# Reading an Antibody Interface on DedD: The N-Terminal Tail and Its Neighbours

The surface in question is a patch where the target's two chain ends meet. Its very first residues form an exposed tail that runs into a helix, and the last helix of the chain lies close by. Nearby loops and short stretches of strand extend the patch to one side. The target is the cell division protein DedD from Bacillales, possibly one domain of it, and the binder is an antibody Fv with a heavy and a light chain.

Target sequence: MITERDMQFINEAEQVAVHATCDLLHVGCVIVKDGAIISSGWNATIPEYKPCSEAGHIMSEDGRCMRQIHAETNAVLNVSNKDDLKGAIAYVTLEPCDNCTKILNQSGISKVIFKNRFKNPFNTYFIKPMEWICLEDLESRFD

Starting design, heavy and light chains: VH: DVQLQESGPSLVKPSQTLSLTCSVTGDSISSFAGSWIRKFPGNRLEYMGFVNTAGQTEYNPSLKSRISITRDTSKNQYYLDLNSVTTEDTATYYCANSEFDYWGQGTLVTVSA VL: DIVLTQSPATLSVTPGNSVSLSCRASQSISKFLHWYQQKSHESPRLLIKYVTISESGIPSRFSGSGSGTDFTLSINSVETEDFGMYFCQQSVEEPFTFGGGTKLEIK

Computed backbone of the complex, before any changes:
């Protein structure tokens, strides 16, 4: 069941997304353990590399900019103690890609809550055992 | 199709430990969290707690000194232990997933001398 | 703990008529309110989540409304299979709590 705290943490993920350095997509992620944010991240180019506004986008076949380290990956990399990721909850503004899904799974994340769907046909192979909840499905279920 | 089924003794004596099993078919319990809920005589429902996909637990504070929820992923089972029972623990016990959209059929446990 | 008060305790209705079941919370629960049906000798069945969102397979005659502290489950044109117990439940905070139920019975 989604709680008020879950919605507050999604709102926190939206707040950090404003720091994203790619003008195509602004994605934010917070990681929560025992009711506290232990890490955050946003999609950004590698430090000291030119942002997309200066160097242009490197577009994949599925329409993603390849210059960016994804918000979820940055959030995992930014955690102070990797053991705290075990059983933690990831809150993301956009559905993780397949590579980020594998990273979240391997890190020990137990649950991923995301606001909006993003088309990814391969995620179903990598989600288990994580709980996987789309908030858009709760609002747009009957469209 | 996910299915849950509770099993265990129907009669338990006061001061003993109530122990129940939730058997799951149609999916692995490594893929979703399991919950326990009970329904008292008079139709009052009480959420008891859960165990998540990482094996971590959360309990209703009213039960926290007496309750233990565990699992065995190799047997695809959840377990409920409730210590030091009284006649007030007489209820129908249900296991469910964390979203409460899958429930077992329930098992009545009577606590009586 | 958040207390949910359901009224009426029993509601007698002739099939074909419409009814509304009330759930009131002891404090604001925003839209974190869910409805369950339980028929005799069955387990609870989730009907509606987050006030208005019907679960898959739930007949369209069931609908929910409300926010904050006041919530309503409406059943338009009650059918004979609808008789039983109805419970509300909050998920705004743990521990999750249930209402005392409304029994829907044939008049």
């Amino acid at each position: 069941m989604i709680t008020e705290r879950d919605m507050q943490f999604i709102n926190e993920a939206e707040q950090v997304a404003v720091h994203a350095t790619c003008d195509l997509l602004h994605v934010g992620c917070v990681i929560v353990k025992d009711g506290a944010i232990i890490s955050s991240g946003w999609n950004a180019t590698i430090p000291e590399y030119k942002p997309c506004s200066e160097a242009g986008h490197i577009m994949s076949e599925d329409g993603r900019c390849m210059r960016q380290i994804h918000a979820e990956t940055n959030a995992v990399l930014n955690v102070s103690n990797k053991d705290d990721l075990k059983g933690a909850i990831a809150y993301v503004t956009l559905e993780p890609c397949d590579n980020c899904t594998k990273i979240l799974n391997q890190s020990g994340i137990s649950k991923v809550i995301f606001k909006n769907r993003f088309k990814n046909p391969f995620n179903t192979y990598f989600i288990k055992p994580m709980e996987w909840i789309c908030l858009e499905d709760l609002e747009s279920r009957f469209d | 199709d996910v299915q849950l089924q509770e099993s265990g003794p129907s009669l338990v004596k006061p001061s003993q430990t109530l122990s129940l099993t939730c058997s799951v078919t149609g999916d692995s319990i490594s893929s979703f969290a399991g919950s326990w809920i009970r329904k008292f005589p008079g139709n009052r429902l009480e959420y008891m707690g859960f165990v998540n996909t990482a094996g971590q637990t959360e309990y209703n504070p009213s039960l926290k000194s007496r309750i233990s929820i565990t699992r065995d992923t190799s047997k695809n089972q959840y377990y409920l232990d409730l210590n030091s029972v009284t006649t007030e623990d007489t209820a129908t016990y249900y296991c469910a997933n964390s979203e409460f959209d899958y429930w077992g059929q329930g098992t009545l446990v009577t606590v009586s001398a | 703990d958040i207390v949910l008060t359901q009224s009426p305790a029993t509601l007698s209705v002739t099939p074909g008529n419409s009814v509304s079941l009330s759930c009131r919370a002891s404090q604001s629960i925003s839209k974190f309110l869910h409805w369950y049906q339980q028929k005799s000798h069955e387990s609870p069945r989730l009907l509606i989540k987050y006030v208005t969102i019907s679960e898959s397979g739930i007949p369209s005659r069931f609908s929910g409304s409300g926010s904050g502290t006041d919530f309503t489950l409406s059943i338009n044109s009650v059918e004979t299979e609808d008789f039983g117990m109805y419970f509300c439940q909050q998920s705004v905070e743990e521990p999750f709590t249930f209402g005392g139920g409304t029994k829907l019975e044939i008049k």

Residues are numbered sequentially along each chain shown. Structures and binding effects alike are computed from modelled interfaces; none is measured.

In the starting model, the light chain covers target Met1 to Met7 and reaches target Leu138 on the last helix. The heavy chain's third loop also meets target Met1, while its first two loops lie over target Gly87, Ser110 and Lys128. Each round tries one edit on the working design, which changes only when an edit is predicted to improve it.

## Heavy CDR-H2 and the light-chain centre

What does heavy Gln56Asp do, at a CDR-H2 position beside target Gly87?

The predicted effect is about neutral, so the working design keeps Gln56. The glutamine packs on target Gly87. Aspartate instead forms a salt bridge with target Lys33, a sensible pairing of opposite charges. The new attraction may simply offset the packing that is given up.

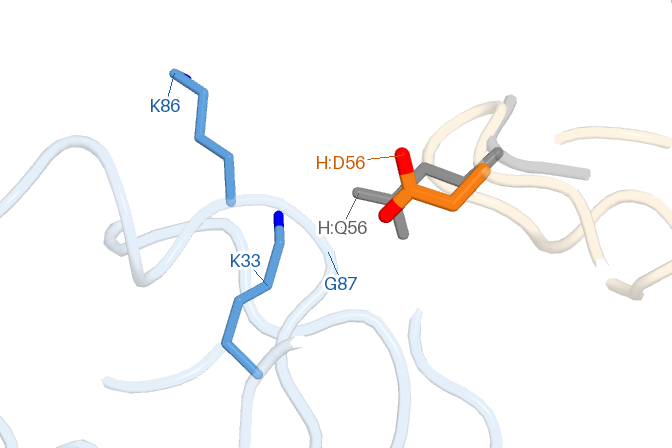
Close-up of heavy Gln56Asp, with the old side chain in gray, the new one in orange and target Lys33, Lys86 and Gly87 in blue. Each close-up shows one of several predicted models, with close polar atoms joined by dashes; some don't hold up in repeat predictions, and the text doesn't count them.

How does light Tyr50Phe, in CDR-L2, compare with the working design?

It is predicted to bind more weakly, and Tyr50 stays. Tyrosine does two jobs here: its side chain hydrogen-bonds to the backbone of target Ile2, and its ring packs on target Ile2 and Leu138. Phenylalanine keeps an aromatic ring but has no hydroxyl, so it cannot make that hydrogen bond, which probably accounts for at least part of the loss. The variant's own placement is too uncertain to describe its new contacts.

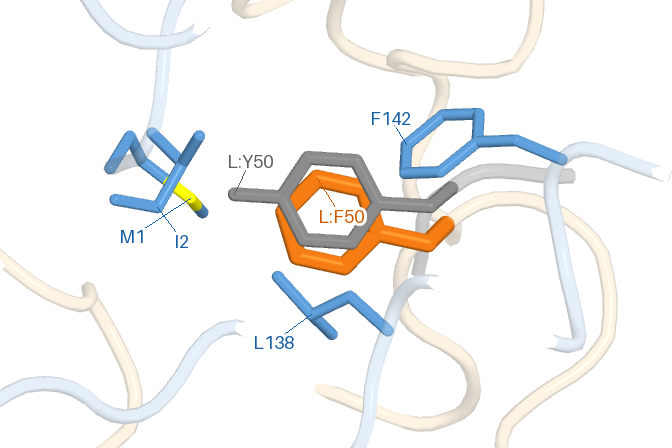
Close-up of light Tyr50Phe with target Met1, Ile2, Leu138 and Phe142.

Light Gln89 sits in CDR-L3, at the edge of target Met1. What follows from Gln89Glu?

The edit is predicted to diminish binding by a large margin, and it is not carried forward. Glutamine has only slight contact with target Met1, so few contacts are at stake. Glutamate is almost the same size but exchanges a neutral amide for a negative charge, and losing that neutral group may be what hurts. With no reliable pose for the variant, the contacts alone do not explain so large a drop.

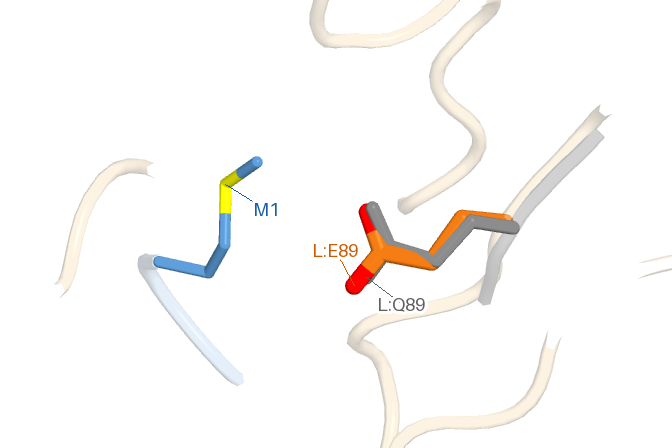
Close-up of light Gln89Glu with target Met1.

## CDR-H3 and CDR-L3 around target Met1

Heavy Ser98, in CDR-H3, lies between target Met1 and target Glu131. What is the result of Ser98Arg?

It underperforms the working design in silico by a wide margin, so Ser98 remains. The serine shares a backbone-to-backbone hydrogen bond with target Met1, and its side chain hydrogen-bonds to target Glu131. Judged by charge alone, arginine might look attractive beside that glutamate. Its much greater size is a likelier guide to the outcome, since a bulky side chain could disturb a closely held loop. The model does not place the arginine well enough to confirm this.

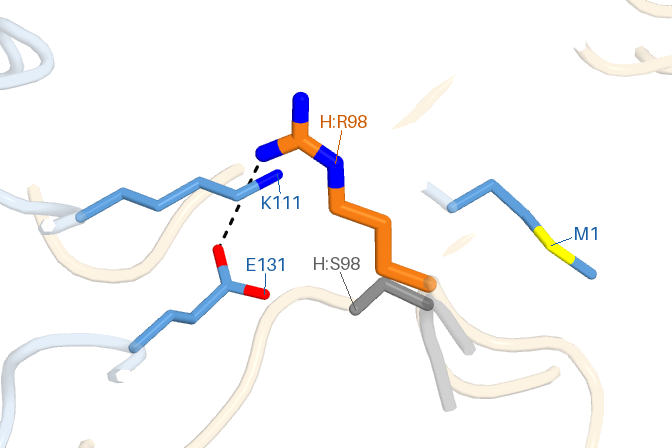
Close-up of heavy Ser98Arg with target Met1, Lys111 and Glu131.

Back at light position 89, how does Gln89Phe fare?

The predicted effect is strongly negative, and glutamine is kept once more. Phenylalanine is uncharged and nonpolar, which on paper suits target Met1, yet this edit falls far behind just as the glutamate did. What the two replacements share is the loss of glutamine's neutral, polar amide, so that group may matter more than its slight contact with the target suggests. No dependable pose is available to show what the phenylalanine touches.

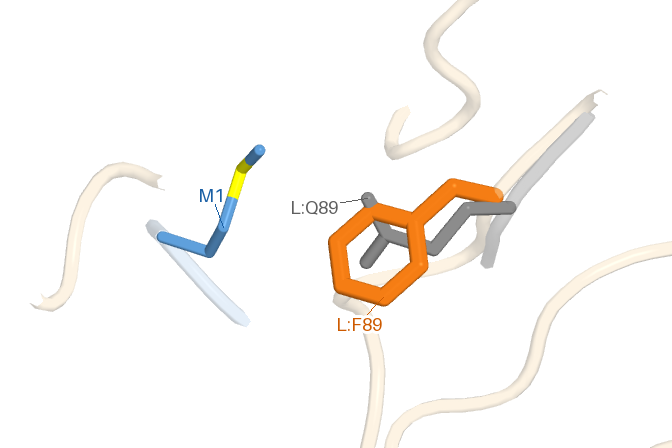
Close-up of light Gln89Phe, the variant laid onto the earlier design's pose, with target Met1.

Two residues along the same loop, what happens with light Ser91Ala?

This edit is predicted to boost binding, and the working design now carries light Ala91. The serine packs on target Met1, and its side chain hydrogen-bonds to the backbone of target Ile2. Alanine cannot make that side-chain bond, but it still packs on target Met1, and its backbone now pairs with the backbone of target Glu4. A small nonpolar side chain may simply suit the methionine better.

The surroundings shift too. Heavy Asn52 gains a hydrogen bond to the backbone of target Gly87, and heavy Glu99 now packs on target Met1. In exchange, heavy Asp27 loses its salt bridge with target Lys128, light Ile53 leaves target Leu138, and heavy Glu58 comes near target Asp34, a pair of like charges. The gain cannot be pinned on any one of these changes.

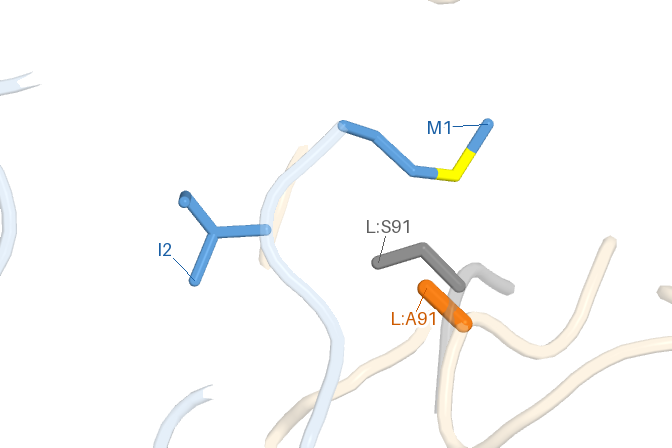
Close-up of light Ser91Ala with target Met1 and Ile2.

Heavy Phe100, in CDR-H3, also packs on target Met1. What does Phe100Lys do?

It is predicted to bind far more weakly, and Phe100 stays in the working design. The phenylalanine offers a nonpolar aromatic surface to a nonpolar methionine. Lysine puts a positive charge there instead, a poor match for that neighbour and a plausible cause of the loss. Its actual position in the variant remains unclear.

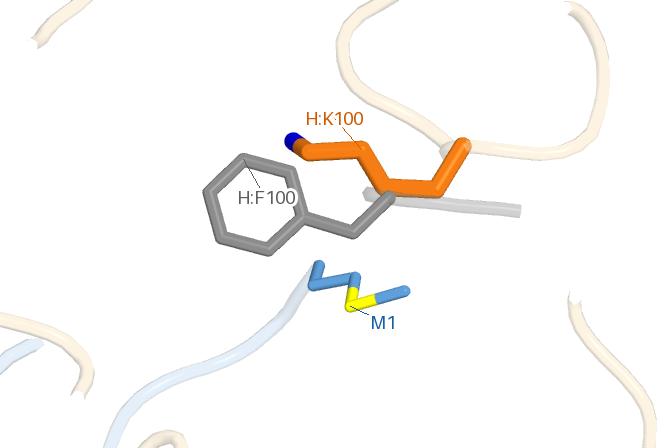
Close-up of heavy Phe100Lys with target Met1.

## The light chain's outer loops, CDR-L1 and CDR-L2

Light Ser30, in CDR-L1, sits at the fringe of target Glu4. How does Ser30Tyr compare?

In silico, the tyrosine version falls far short of the working design, which keeps its serine. Serine makes only marginal contact with target Glu4, so the position might seem to have room for a larger group. The result argues against that reading: tyrosine's bulk may not fit beside the target's first helix. Since the variant has no trustworthy pose, that remains a guess.

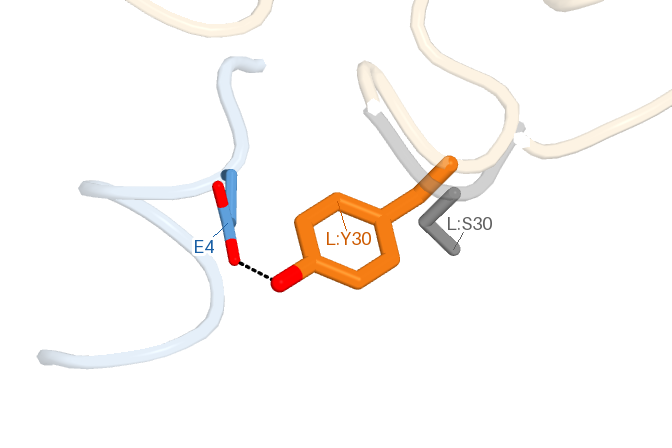
Close-up of light Ser30Tyr with target Glu4.

What changes with light Thr52Ser, in CDR-L2 near target Arg141?

Almost nothing: the two versions are predicted to bind about equally well, and Thr52 is retained. Threonine only grazes target Arg141, and serine makes no lasting contact with the target. The edit removes one methyl group from a side chain that contributes little, which fits the flat result.

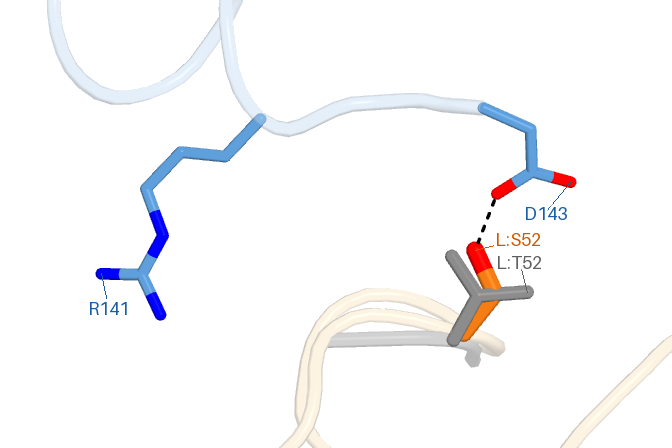
Close-up of light Thr52Ser with target Arg141 and Asp143.

Next door, light Ile53 now packs on target Arg141. What is the effect of Ile53Lys?

A large predicted loss of binding, so isoleucine stays. Lysine still packs on target Arg141 and even adds target Phe142, so a tally of contacts would miss the problem. The likely trouble is charge, because the edit brings a positive side chain up to a positive arginine.

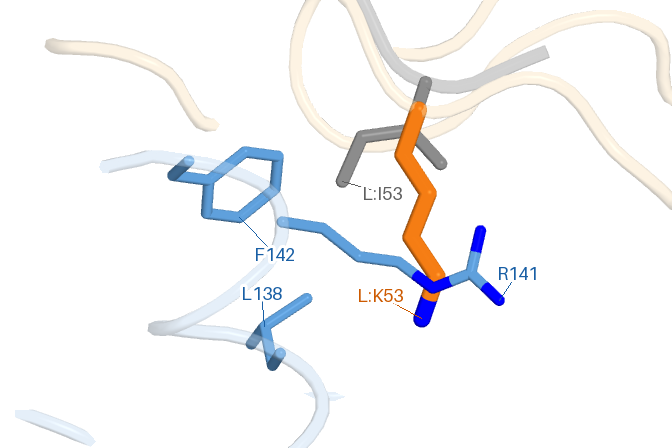
Close-up of light Ile53Lys with target Leu138, Arg141 and Phe142.

## The heavy-chain flank and light Tyr50 again

Heavy Ala54, in CDR-H2, lies lightly against target Lys86, Gly87, Gly108 and Ser110. What does Ala54Tyr bring?

It is predicted to bind more weakly than the working design, which therefore keeps Ala54. The tyrosine makes plenty of contacts of its own: side-chain hydrogen bonds to the backbones of target Asn105 and Ile109, and packing on target Gly108, Ile109, Ser110 and Pro129. Heavy Gln56 also gains a hydrogen bond to the backbone of target Lys86.

Two neighbours pay for it. Heavy Asn52 loses its hydrogen bond to the backbone of target Gly87, and heavy Thr53 loses its own to the backbone of target Ser110. The bulky ring may displace these smaller residues, and the new contacts evidently do not compensate in the prediction.

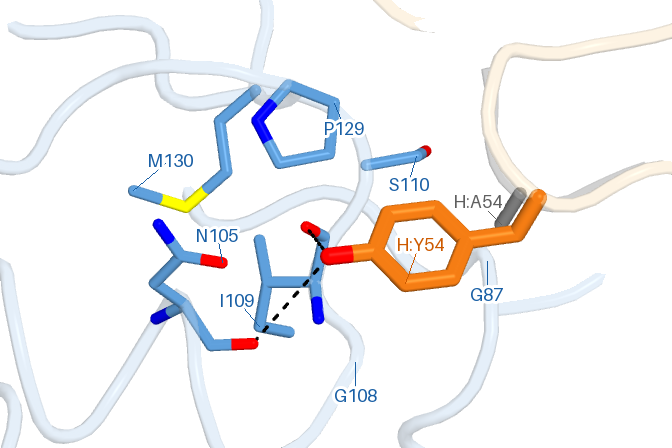
Close-up of heavy Ala54Tyr with target Gly87, Asn105, Gly108, Ile109, Ser110, Pro129 and Met130.

At light position 50, how does Tyr50Ser turn out?

The prediction is a steep drop in binding, and Tyr50 is retained. In the working design this tyrosine hydrogen-bonds to the backbone of target Ile2 and packs on target Ile2, Leu138 and Phe142. Serine has a hydroxyl but no ring, and it is much smaller, so the broad nonpolar packing is probably lost. Phenylalanine, which keeps the ring, costs less at this position, although it too falls short. The serine variant's pose is not clear enough to check the contacts directly.

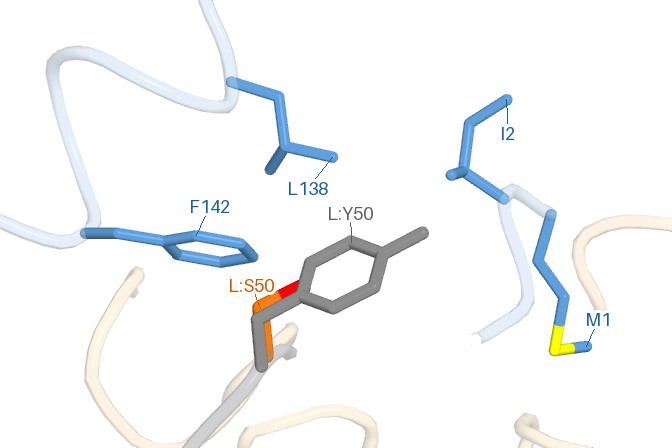
Close-up of light Tyr50Ser, the variant laid onto the earlier design's pose, with target Met1, Ile2, Leu138 and Phe142.

## CDR-H1 and CDR-L1, on opposite sides

Heavy Ser30, in CDR-H1, just reaches target Pro129. What does Ser30Trp do?

It outperforms the working design in silico and becomes part of it, alongside light Ala91. Where serine had little to offer, tryptophan packs on target Lys128 and Pro129. A large aromatic side chain is well suited to covering a proline, which probably helps. Nearby, heavy Ser31 and Thr53 also begin to pack on target Pro129, and heavy Asn52 on target Ser110, so the whole flank sits closer to the target in the model.

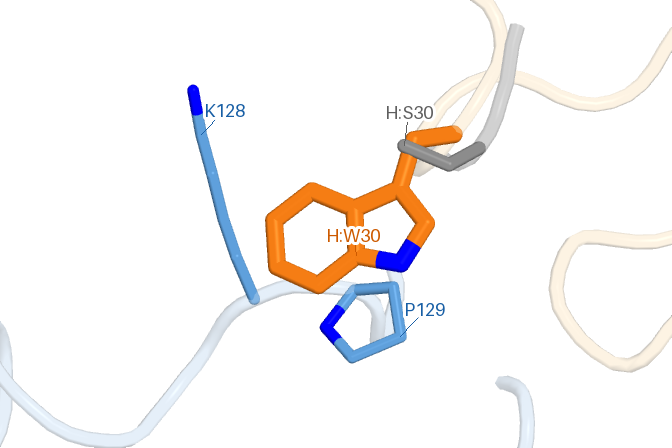
Close-up of heavy Ser30Trp with target Lys128 and Pro129.

Light Phe32, in CDR-L1, packs on target Thr3, Glu4 and Met7. How does Phe32Trp compare?

The predicted effect is negative, so Phe32 stays. Tryptophan keeps all three contacts and adds target Ile2. Elsewhere, though, light Ala91 no longer packs on target Met1, and heavy Gln56 loses its packing on target Lys86. The larger ring may crowd a site that phenylalanine already fills.

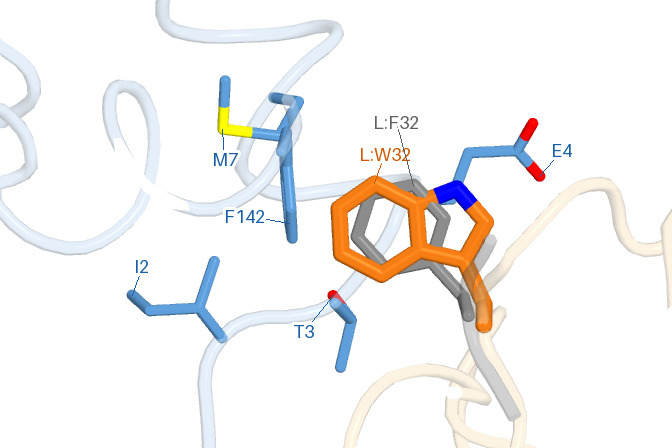
Close-up of light Phe32Trp with target Ile2, Thr3, Glu4, Met7 and Phe142.

The best design overall is thus the start with two edits, light Ser91Ala and heavy Ser30Trp. It is predicted to bind far more tightly than the start, and its modelled interface carries moderate confidence.

Final design, heavy and light chains: VH: DVQLQESGPSLVKPSQTLSLTCSVTGDSIWSFAGSWIRKFPGNRLEYMGFVNTAGQTEYNPSLKSRISITRDTSKNQYYLDLNSVTTEDTATYYCANSEFDYWGQGTLVTVSA VL: DIVLTQSPATLSVTPGNSVSLSCRASQSISKFLHWYQQKSHESPRLLIKYVTISESGIPSRFSGSGSGTDFTLSINSVETEDFGMYFCQQAVEEPFTFGGGTKLEIK

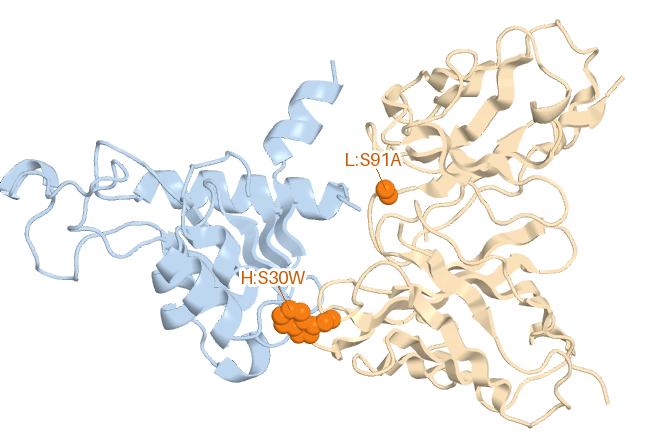
The whole final complex, with the target in pale blue, the binder in pale orange and the side chains that differ from the start as orange spheres.

## What this target wants from a binder

The predictions favor a nonpolar, closely fitted setting for target Met1. Heavy Phe100 should stay aromatic rather than become lysine, and light position 91 does better with alanine than with serine. Heavy Ser98 is best left small, at least in preference to arginine. Light Gln89 is worth keeping, since both a charged and an aromatic replacement cost a great deal, for reasons the contacts do not settle.

On the light-chain side, position 50 calls for tyrosine, with both its ring and its hydroxyl. Position 32 favors phenylalanine over the larger tryptophan, and position 30 favors serine over tyrosine. Near target Arg141, position 53 suits a nonpolar side chain, and a positive charge is best avoided. Position 52 appears indifferent to the small change tried.

On the heavy-chain side, a large aromatic at position 30 is favored over target Lys128 and Pro129. The same bulk is not welcome everywhere on this flank: position 54 does better small, where it leaves the hydrogen bonds of heavy Asn52 and Thr53 in place. Position 56 accepts glutamine or aspartate about equally.

The broader lesson is that new contacts are not enough. Several edits here gain contacts and are still predicted to bind more weakly, so any addition should be weighed against its charge, its size and what its neighbours lose.